# Tuning a nanobody against a SPOR domain protein

The target is a SPOR domain-containing protein from Bacteroidia: MQHLKKERQEKAKPEQKEKTYDTGEYTQPANYGDVSMRSEEVEVVRGAIDHKAKYFIILGSFSVEDNANKLVRRLAKQGFAPNILRSPSGMYRVSGYYFNDERAARMEVDAIRKKYPEYDDLWLLIKK

The binder starts as this 112-residue nanobody: EVQLVESGGGLVQAGGSLRLSCVASGITVELHSMAWYRQPPGNERDWVATILLDILDYADSVKGRFTVSRDNAKNTLYLQMNSLEPEDTATYYCWDANNRIWGQGTLVTVSS

This is the structural model for those sequences.
Amino acid sequence: MQHLKKERQEKAKPEQKEKTYDTGEYTQPANYGDVSMRSEEVEVVRGAIDHKAKYFIILGSFSVEDNANKLVRRLAKQGFAPNILRSPSGMYRVSGYYFNDERAARMEVDAIRKKYPEYDDLWLLIKK
Amino acid sequence: EVQLVESGGGLVQAGGSLRLSCVASGITVELHSMAWYRQPPGNERDWVATILLDILDYADSVKGRFTVSRDNAKNTLYLQMNSLEPEDTATYYCWDANNRIWGQGTLVTVSS
């Protein structure tokens, strides 16, 4: 887990200001559904996407495309539907699922965190 | 409506071969992350193989014996299973990760 997590979250890890589940800075019932969100103008560079897709659960960001491809392979084995998005800064952001509805995205974040502790640093990208 | 229909299962002797099919409707399989899973009797559903664009990947236990492929014109996913072993006995399911939908499954029984 830690080795994969380091590969998933290279130097260009997204800026996160939100607290994790156990810090208590946010006024959330039970703290589930707390997730960092960031809006970016991204380009889909790998995968199929519904044109209405707006929310992407990012499970890793990499400066080197081959490392993003490695995570795509792992996510596919785990039953995800991975895509690669390219940020304006040139990062390869690997998403596991996308949604057109924020509530649906937050519910899936909760499900992923319960099942996959290795993705505790996931975040939501809002596609501009 | 998205539907996945598996077929091609049956009873086969150890060392034999089977080809499973998953015919999809309501999606274009070429564009989706598609996979085969299997559920041995009394056990959890296990990942077998994935096809996503040009990426093919396999569980270690089936590598070299199983091949996943698709026929885009028929919108059909295949699993070619060679050198079958009794441990391959399971219900095999097609999975569309993009819609998170399973097929109904097809039973494969490998006898000694």
């Amino acid at each position: 887990m830690q080795h994969l997590k380091k590969e998933r979250q290279e130097k260009a890890k997204p800026e996160q200001k939100e607290k994790t589940y156990d810090t208590g800075e946010y006024t959330q019932p039970a703290n589930y559904g707390d997730v960092s969100m960031r809006s970016e103008e991204v380009e889909v560079v790998r995968g199929a996407i519904d044109h209405k897709a707006k929310y992407f659960i990012i499970l890793g960001s990499f400066s080197v495309e081959d490392n993003a491809n490695k995570l795509v392979r792992r996510l596919a084995k785990q039953g995800f539907a991975p895509n690669i998005l390219r940020s304006p800064s040139g990062m390869y952001r690997v998403s596991g699922y996308y949604f057109n509805d924020e509530r649906a995205a937050r519910m899936e974040v909760d499900a992923i965190r319960k099942k996959y502790p290795e993705y505790d640093d996931l975040w939501l990208l809002i596609k501009k | 409506e998205v539907q996945l229909v598996e077929s091609g299962g049956g009873l086969v002797q150890a060392g034999g071969s089977l080809r499973l099919s998953c015919v999809a409707s309501g999606i274009t399989v070429e564009l989706h992350s598609m996979a085969w899973y299997r559920q041995p009797p009394g056990n959890e559903r296990d990942w077998v193989a994935t096809i996503l664009l040009d990426i093919l990947d396999y569980a270690d236990s089936v590598k070299g014996r199983f091949t996943v492929s698709r026929d885009n014109a028929k919108n059909t996913l295949y699993l070619q299973m060679n050198s079958l072993e009794p441990e391959d006995t399971a219900t095999y399911y097609c999975w569309d990760a993009n819609n998170r939908i399973w097929g109904q499954g097809t039973l494969v029984t490998v006898s000694s």

The site includes a target helix bearing Asn69, Val72, Arg73, Ala76 and Lys77, and the loop that follows it, Gly79 to Pro82. Nearby lie a strand and loop running from Val45 through Arg46 to Ala48, and a patch formed by Tyr97, Tyr98 and Glu108.

All structures and outcomes here are computed, and none has been checked at the bench. Each round mutates the best design so far, the incumbent. Residues are numbered sequentially along each chain, without an antibody scheme.

## Round 1: I55V + R100K

In the binder's CDR2 loop, Ile55 rests against target Arg46 and Arg73. In CDR3, Arg100 lies on target Tyr97 and forms a salt bridge with Glu108.

The modelled interface deteriorates, and the variant has no reliable placement. Lysine keeps the charge but lacks arginine's flat guanidinium group, which may matter, though either mutation could be responsible.

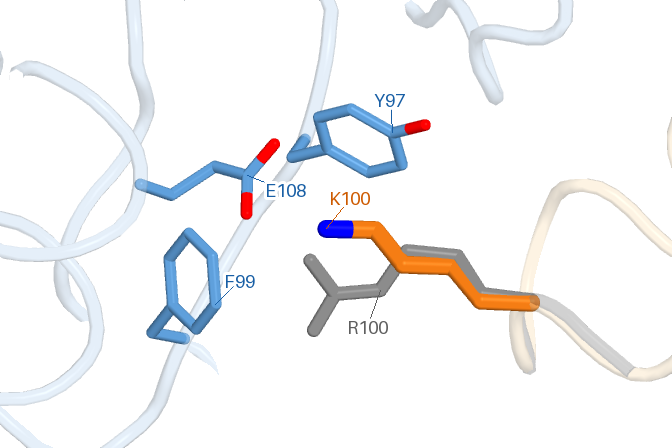
R100K overlaid on the earlier pose near target Tyr97 and Glu108, with the old side chain gray, the new one orange and target residues blue. Throughout, dashed lines are the polar contacts of just the one model drawn; the discussion ignores those that don't recur across predictions.

## Round 2: I55V + D57M

Binder Ile55 is shortened again, while Asp57, the CDR2 salt-bridge partner of target Lys77, becomes methionine.

The pair is predicted to be harmless but no improvement, so the incumbent stays. Val55 keeps target Arg73 and loses Arg46, while Met57 lies against Arg73, Ala76 and Lys77. The added packing may offset what is lost.

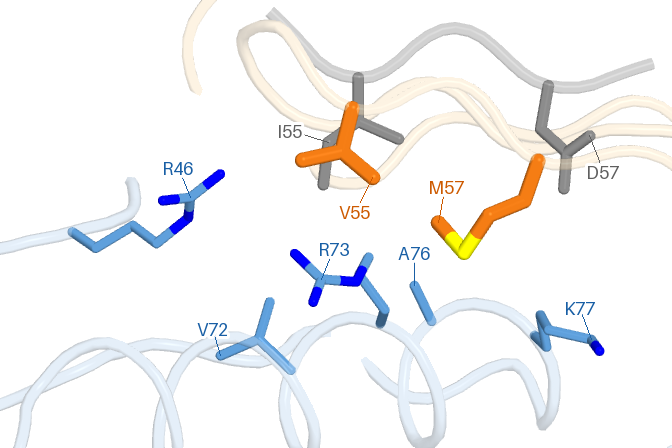
D57M and I55V with target Arg46, Arg73, Ala76 and Lys77.

## Round 3: R100T

Threonine replaces the binder arginine that spans target Tyr97 and Glu108.

The result is a predicted loss, with no dependable pose. A short, neutral side chain probably cannot cover the ring and reach the carboxylate.

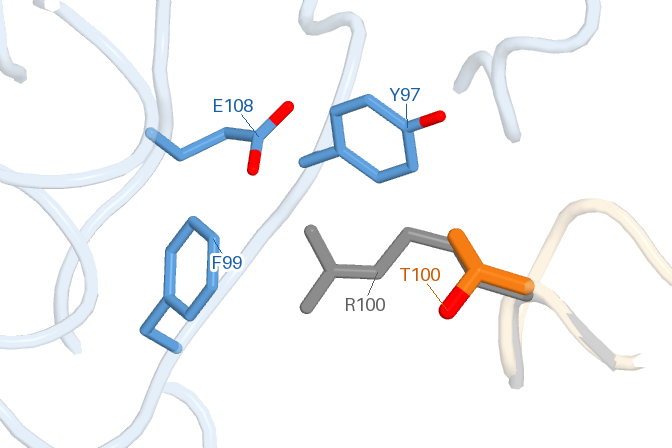
R100T overlaid on the earlier pose beside target Tyr97 and Glu108.

## Round 4: L56F + A97Q

Binder Leu56 in CDR2 only grazes target Arg73, while Ala97 in CDR3 sits against target Phe80 and Ala81.

Enlarging both is predicted to be harmful, and the pose becomes uncertain. Glutamine may fit poorly against the target loop, but its effect cannot be separated from the phenylalanine's.

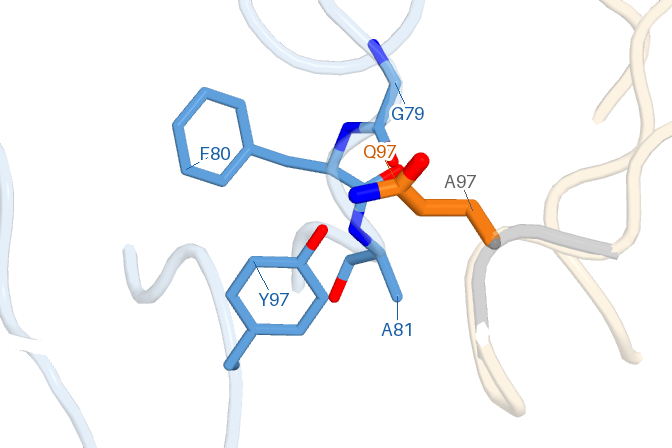
A97Q overlaid on the earlier pose near target Gly79, Phe80 and Ala81.

## Round 5: L56Q + A97Y

Binder Leu56, at the edge of target Arg73, now turns polar, and Ala97, against target Phe80 and Ala81, turns aromatic.

Again the modelled interface deteriorates. A tyrosine could crowd the loop, although there is no trustworthy pose to confirm it.

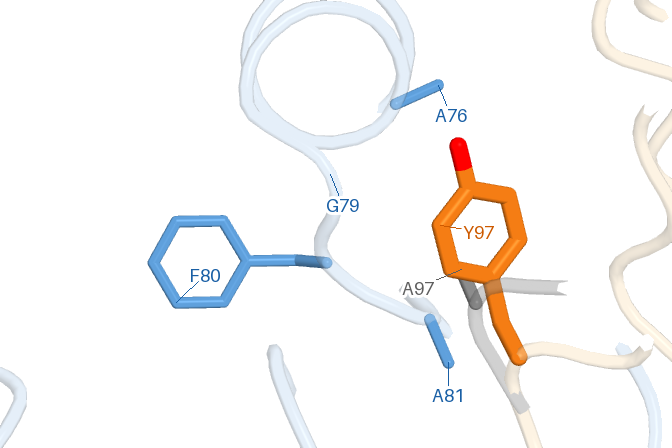
A97Y with target Ala76, Gly79, Phe80 and Ala81.

## Round 6: T50A + R100E

Binder Thr50 in CDR2 touches target Ala76, and binder Arg100 pairs with target Glu108.

These mutations bring a predicted loss and leave the placement unresolved. Glutamate would face another negative charge, so repulsion is plausible, perhaps compounded by lost packing at position 50.

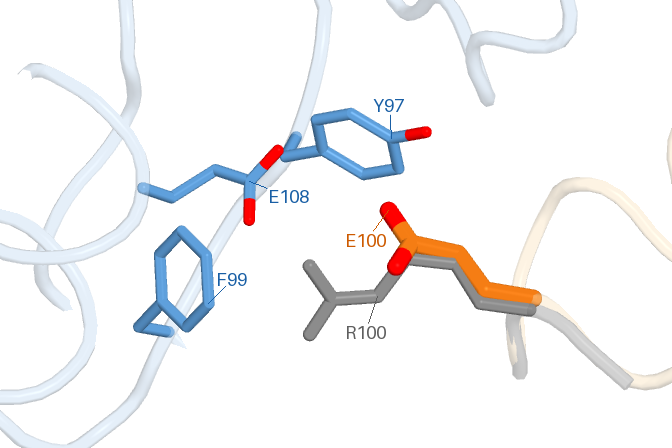
R100E overlaid on the earlier pose near target Tyr97 and Glu108.

## Round 7: S33N + L53E

Binder Ser33 in CDR1 contacts target Ala81, while Leu53 in CDR2 just brushes target Gly47.

The modelled interface improves greatly, making this the incumbent. Asn33 hydrogen-bonds to the target backbone at Ala76 and Phe80, and Glu53 forms a salt bridge with target Arg46. These polar links apparently outweigh losses elsewhere, including the bond from binder Trp95 to target Gly79. Neither mutation can claim the credit alone.

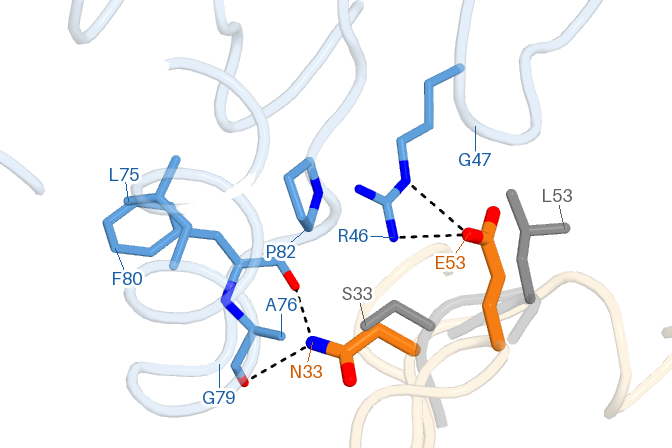
S33N and L53E with target Arg46, Gly47, Ala76 and Phe80.

## Round 8: E30R

Binder Glu30 in CDR1 has no consistent contact with the target.

Reversing its charge is predicted to be helpful, and the mutation is kept. Arg30 finds no steady partner either, so the contacts do not explain the gain.

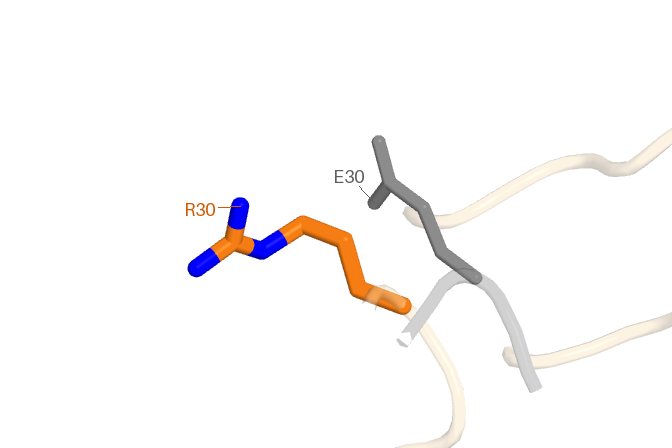
E30R, with no target residue close enough to be drawn.

## Round 9: L52I + D57Y + Y58K

All three positions belong to the binder's CDR2. Leu52 rests on target Pro82, Asp57 now only skims target Arg73, and Tyr58 has no regular partner.

A large predicted gain follows, and all three mutations carry forward. In a shifted pose, Tyr57 hydrogen-bonds to target Arg46 and Asn69 and lies against Val72 and Arg73. Ile52 touches target Arg46 as well as Pro82, and the backbone of Lys58 bonds to target Arg73. Binder Asn33 switches to the backbone of target Ala81 and Pro82. Tyrosine plausibly suits the helix by combining a broad ring with a polar tip.

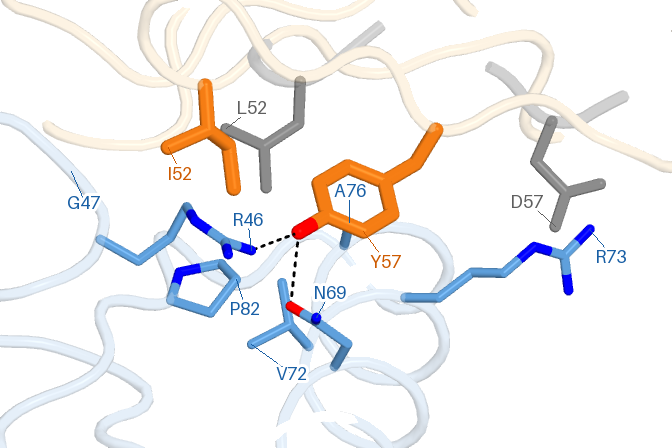
L52I and D57Y with target Arg46, Asn69, Val72, Arg73 and Pro82.

## Round 10: T50W + A97V + N98T

Binder Thr50 meets target Ala76, and binder Ala97 meets Ala81. Asn98 in CDR3 makes only glancing contact with target Ala81 and Tyr98.

The modelled interface deteriorates sharply, with no convincing pose. Tryptophan may be too bulky beside the helix, though the CDR3 mutations could also contribute.

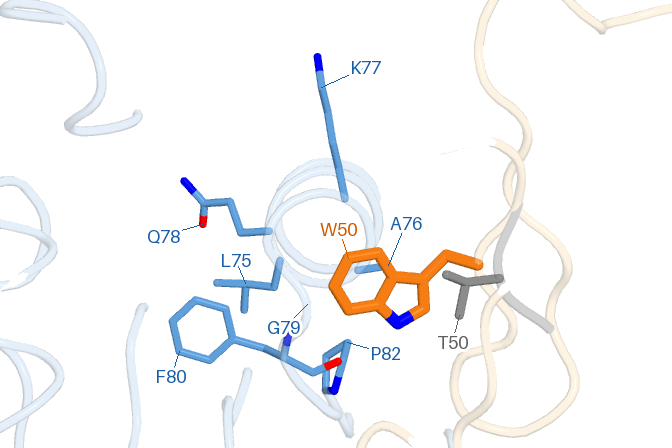
T50W overlaid on the earlier pose near target Ala76, Lys77 and Pro82.

## Round 11: Y57D + K58Y

Two binder positions return to their starting residues: Tyr57, which bonds to target Arg46 and Asn69, and Lys58, whose backbone bonds to target Arg73.

The predicted loss is large. Asp57 merely touches target Arg73, and Tyr58 makes no lasting contact. Binder Tyr37 also loses its bonds to the backbone of target Ala76 and Gly79. Since Ile52 is still present, L52I alone seems unable to sustain the gain of round 9.

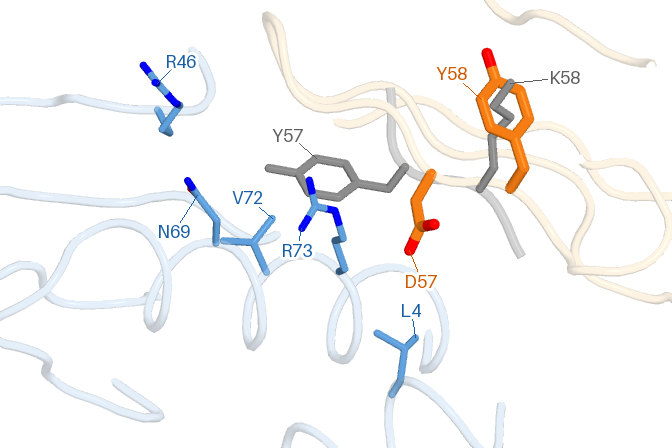
Y57D and K58Y with target Arg46, Asn69, Val72 and Arg73.

## Round 12: T50S + R100L

Binder Thr50, against target Ala76, loses a methyl group. Binder Arg100, against target Tyr97 and Glu108, becomes hydrophobic.

This combination is predicted to be very harmful, and no clear pose emerges. Leucine cannot form the salt bridge, a likely cause, although serine may share the blame.

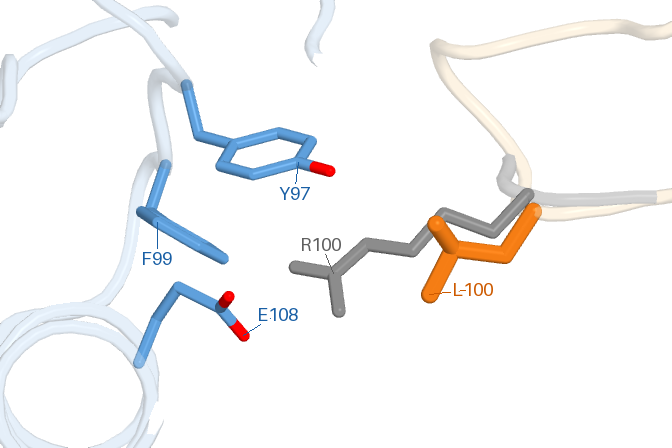
R100L overlaid on the earlier pose beside target Tyr97 and Glu108.

## Round 13: Y57F

This mutation removes only the hydroxyl of binder Tyr57, the residue that bonds to target Arg46 and Asn69.

The modelled interface deteriorates markedly. Phe57 still lies against target Val72 and Arg73, but the hydrogen bonds are gone. Much of tyrosine's value here therefore appears to come from its polar tip.

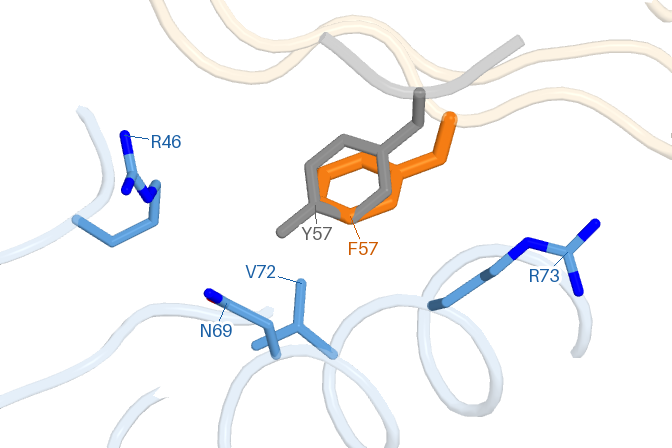
Y57F with target Arg46, Asn69, Val72 and Arg73.

## Round 14: R100Q

Neutral glutamine replaces binder Arg100, which covers target Tyr97 and pairs with Glu108.

The outcome is a large predicted loss. Gln100 still touches target Tyr97 and hydrogen-bonds to both it and Glu108, while binder Ile52 loses contact with target Arg46. Neutral hydrogen bonds seem a poor substitute for arginine's salt bridge.

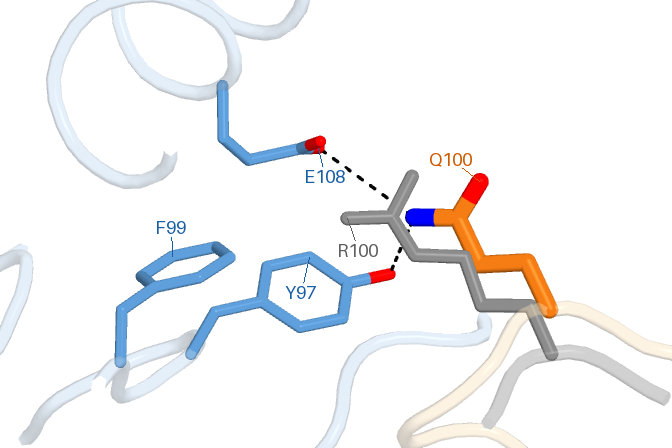
R100Q with target Tyr97, Phe99 and Glu108.

## Round 15: T28N + E53D

Binder Thr28 in CDR1 has no stable target contact. Binder Glu53, in the current pose, touches target Gly47 and bonds to its backbone.

The modelled interface improves, and both mutations join the incumbent. Asp53 keeps those contacts and adds a bond to the backbone of target Ala48, while Asn28 remains unengaged. The shorter acid may fit this loop better, though it is not tested alone.

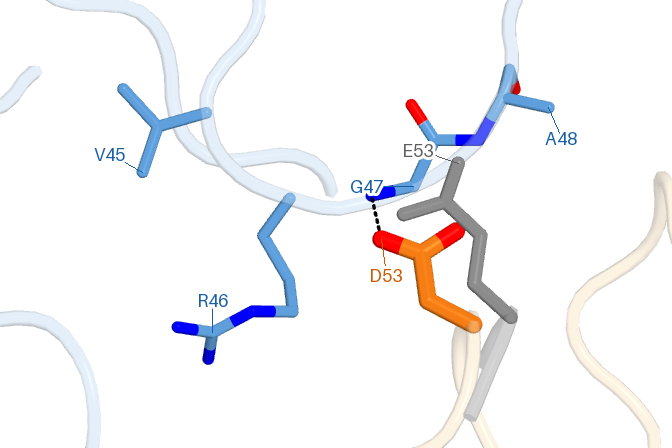
E53D with target Val45, Arg46, Gly47 and Ala48.

## Round 16: W95G + N98D

In the incumbent's CDR3, Trp95 once more bonds to the backbone of target Gly79, and Asn98 lightly touches target Ala81 and Tyr98.

The pair is predicted to be strongly harmful. Asp98 settles against target Tyr98, but Gly95 has no steady contact, and the shifted pose costs binder Leu31, Asn33 and Tyr37 some of theirs. The tryptophan may help seat the whole binding face.

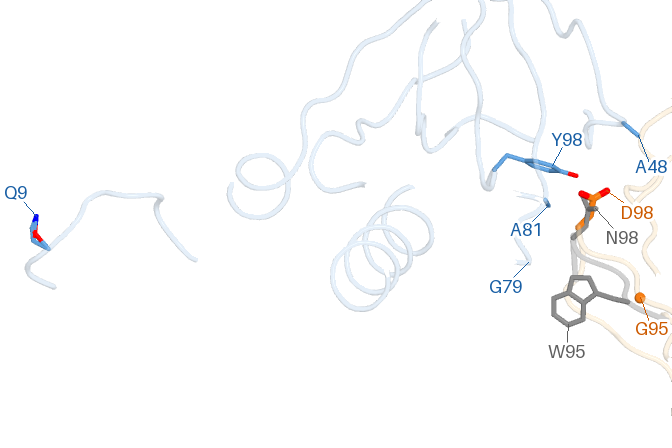
N98D and W95G with target Gly79, Ala81 and Tyr98.

## Round 17: W95L + A97F

Binder Trp95, bonded to target Gly79, becomes leucine, while binder Ala97, resting on target Ala81, gains a ring.

A large predicted loss results. Phe97 spreads over target Gly79, Phe80 and Ala81, but Leu95 does not engage, and the pose shifts. Binder Leu31, Asn33 and Tyr37 again lose contacts. The new ring may displace the binder, or simply fail to compensate for the missing indole.

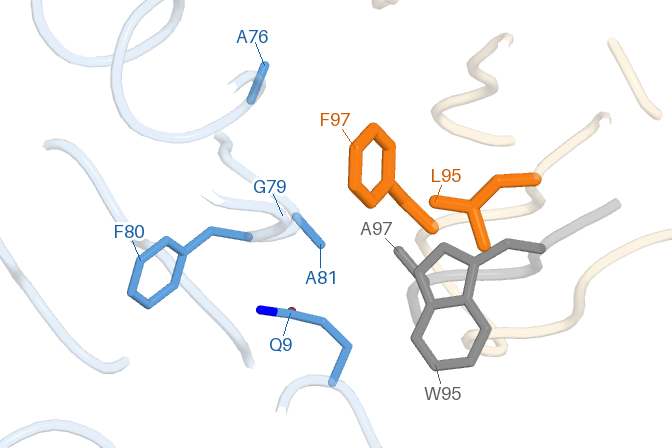
A97F and W95L with target Gly79, Phe80 and Ala81.

## Round 18: D53E + Y57L + A97G

Binder Asp53 bonds to the target backbone at Gly47 and Ala48. Binder Tyr57 links target Arg46 and Asn69, and binder Ala97 touches target Ala81.

The modelled interface deteriorates severely, and the variant cannot be placed reliably. Losing the tyrosine hydroxyl probably contributes, given round 13.

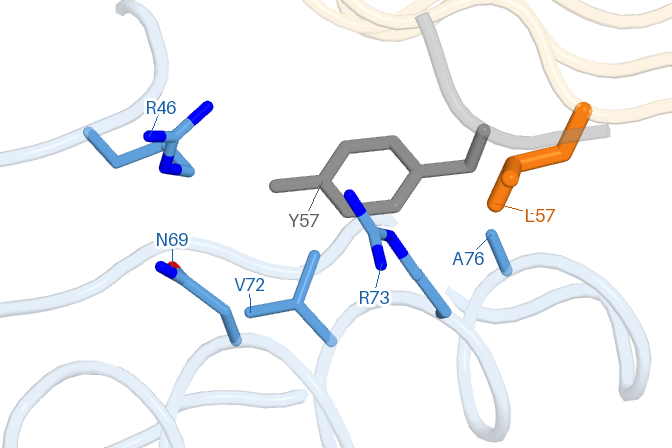
Y57L with target Arg46, Asn69, Val72 and Arg73.

## Round 19: D53Y + Y57L

Tyrosine replaces binder Asp53 at target Gly47 and Ala48, and leucine replaces binder Tyr57 between target Arg46 and the helix.

The predicted loss is again large, so the incumbent stands. Tyr53 lies against target Arg46 and Gly47 and bonds to the Pro82 backbone, while Leu57 touches target Arg73 and Lys77. The pose shifts, and binder Tyr37 loses its bonds to the target backbone. The new packing apparently cannot replace the polar network.

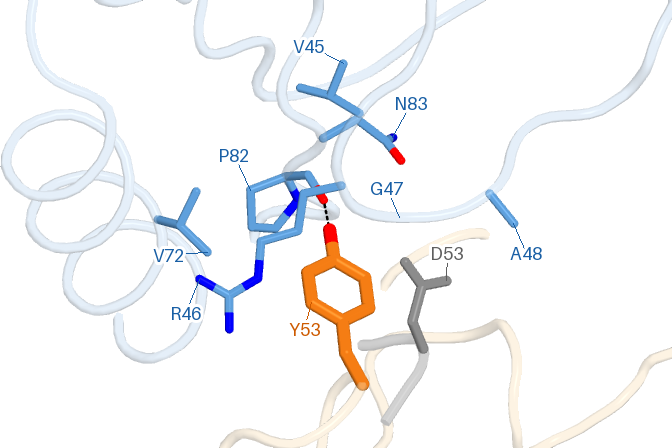
D53Y with target Arg46, Gly47, Ala48 and Pro82.

## The final design

The best design comes from round 15 and represents a large predicted gain over the start. It carries T28N + E30R + S33N + L52I + L53D + D57Y + Y58K, and its interface is modelled with confidence.

Its sequence is: EVQLVESGGGLVQAGGSLRLSCVASGINVRLHNMAWYRQPPGNERDWVATIIDDILYKADSVKGRFTVSRDNAKNTLYLQMNSLEPEDTATYYCWDANNRIWGQGTLVTVSS

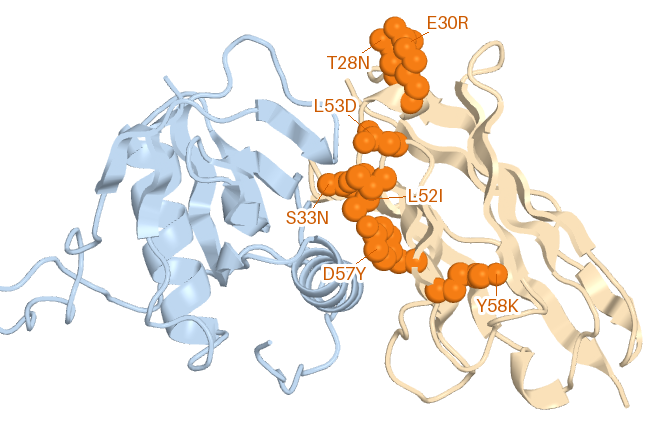
The whole final complex, with the target pale blue, the binder pale orange and side chains that differ from the start as orange spheres.

## What this target wants

The predictions most clearly favor tyrosine at binder position 57 and arginine at 100, each supported by single mutations. Both combine packing with a specific polar contact. Tyr57 covers target Val72 and Arg73 while bonding to Arg46 and Asn69, and Arg100 covers target Tyr97 while pairing with Glu108.

They also favor side chains that hydrogen-bond to exposed target backbone: binder Asn33 to Ala81 and Pro82, binder Asp53 to Gly47 and Ala48, and binder Trp95 to Gly79. This evidence is less direct, because those positions change only alongside others. Arginine is preferred to glutamate at binder position 30, for no reason the contacts reveal.

The binder's framework also takes part in the model, though it is never mutated. Tyr37 bonds to the backbone at the end of the target helix, Trp47 lies along that helix, and Asp60 forms a salt bridge with target Arg73.

The predictions argue against removing the hydroxyl at binder position 57, replacing Arg100, or trading backbone hydrogen bonds for hydrophobic bulk. Thr50 and Ala97, small binder residues facing target alanines, also look safest unchanged: every variant that alters them fares worse, although always in company with other mutations.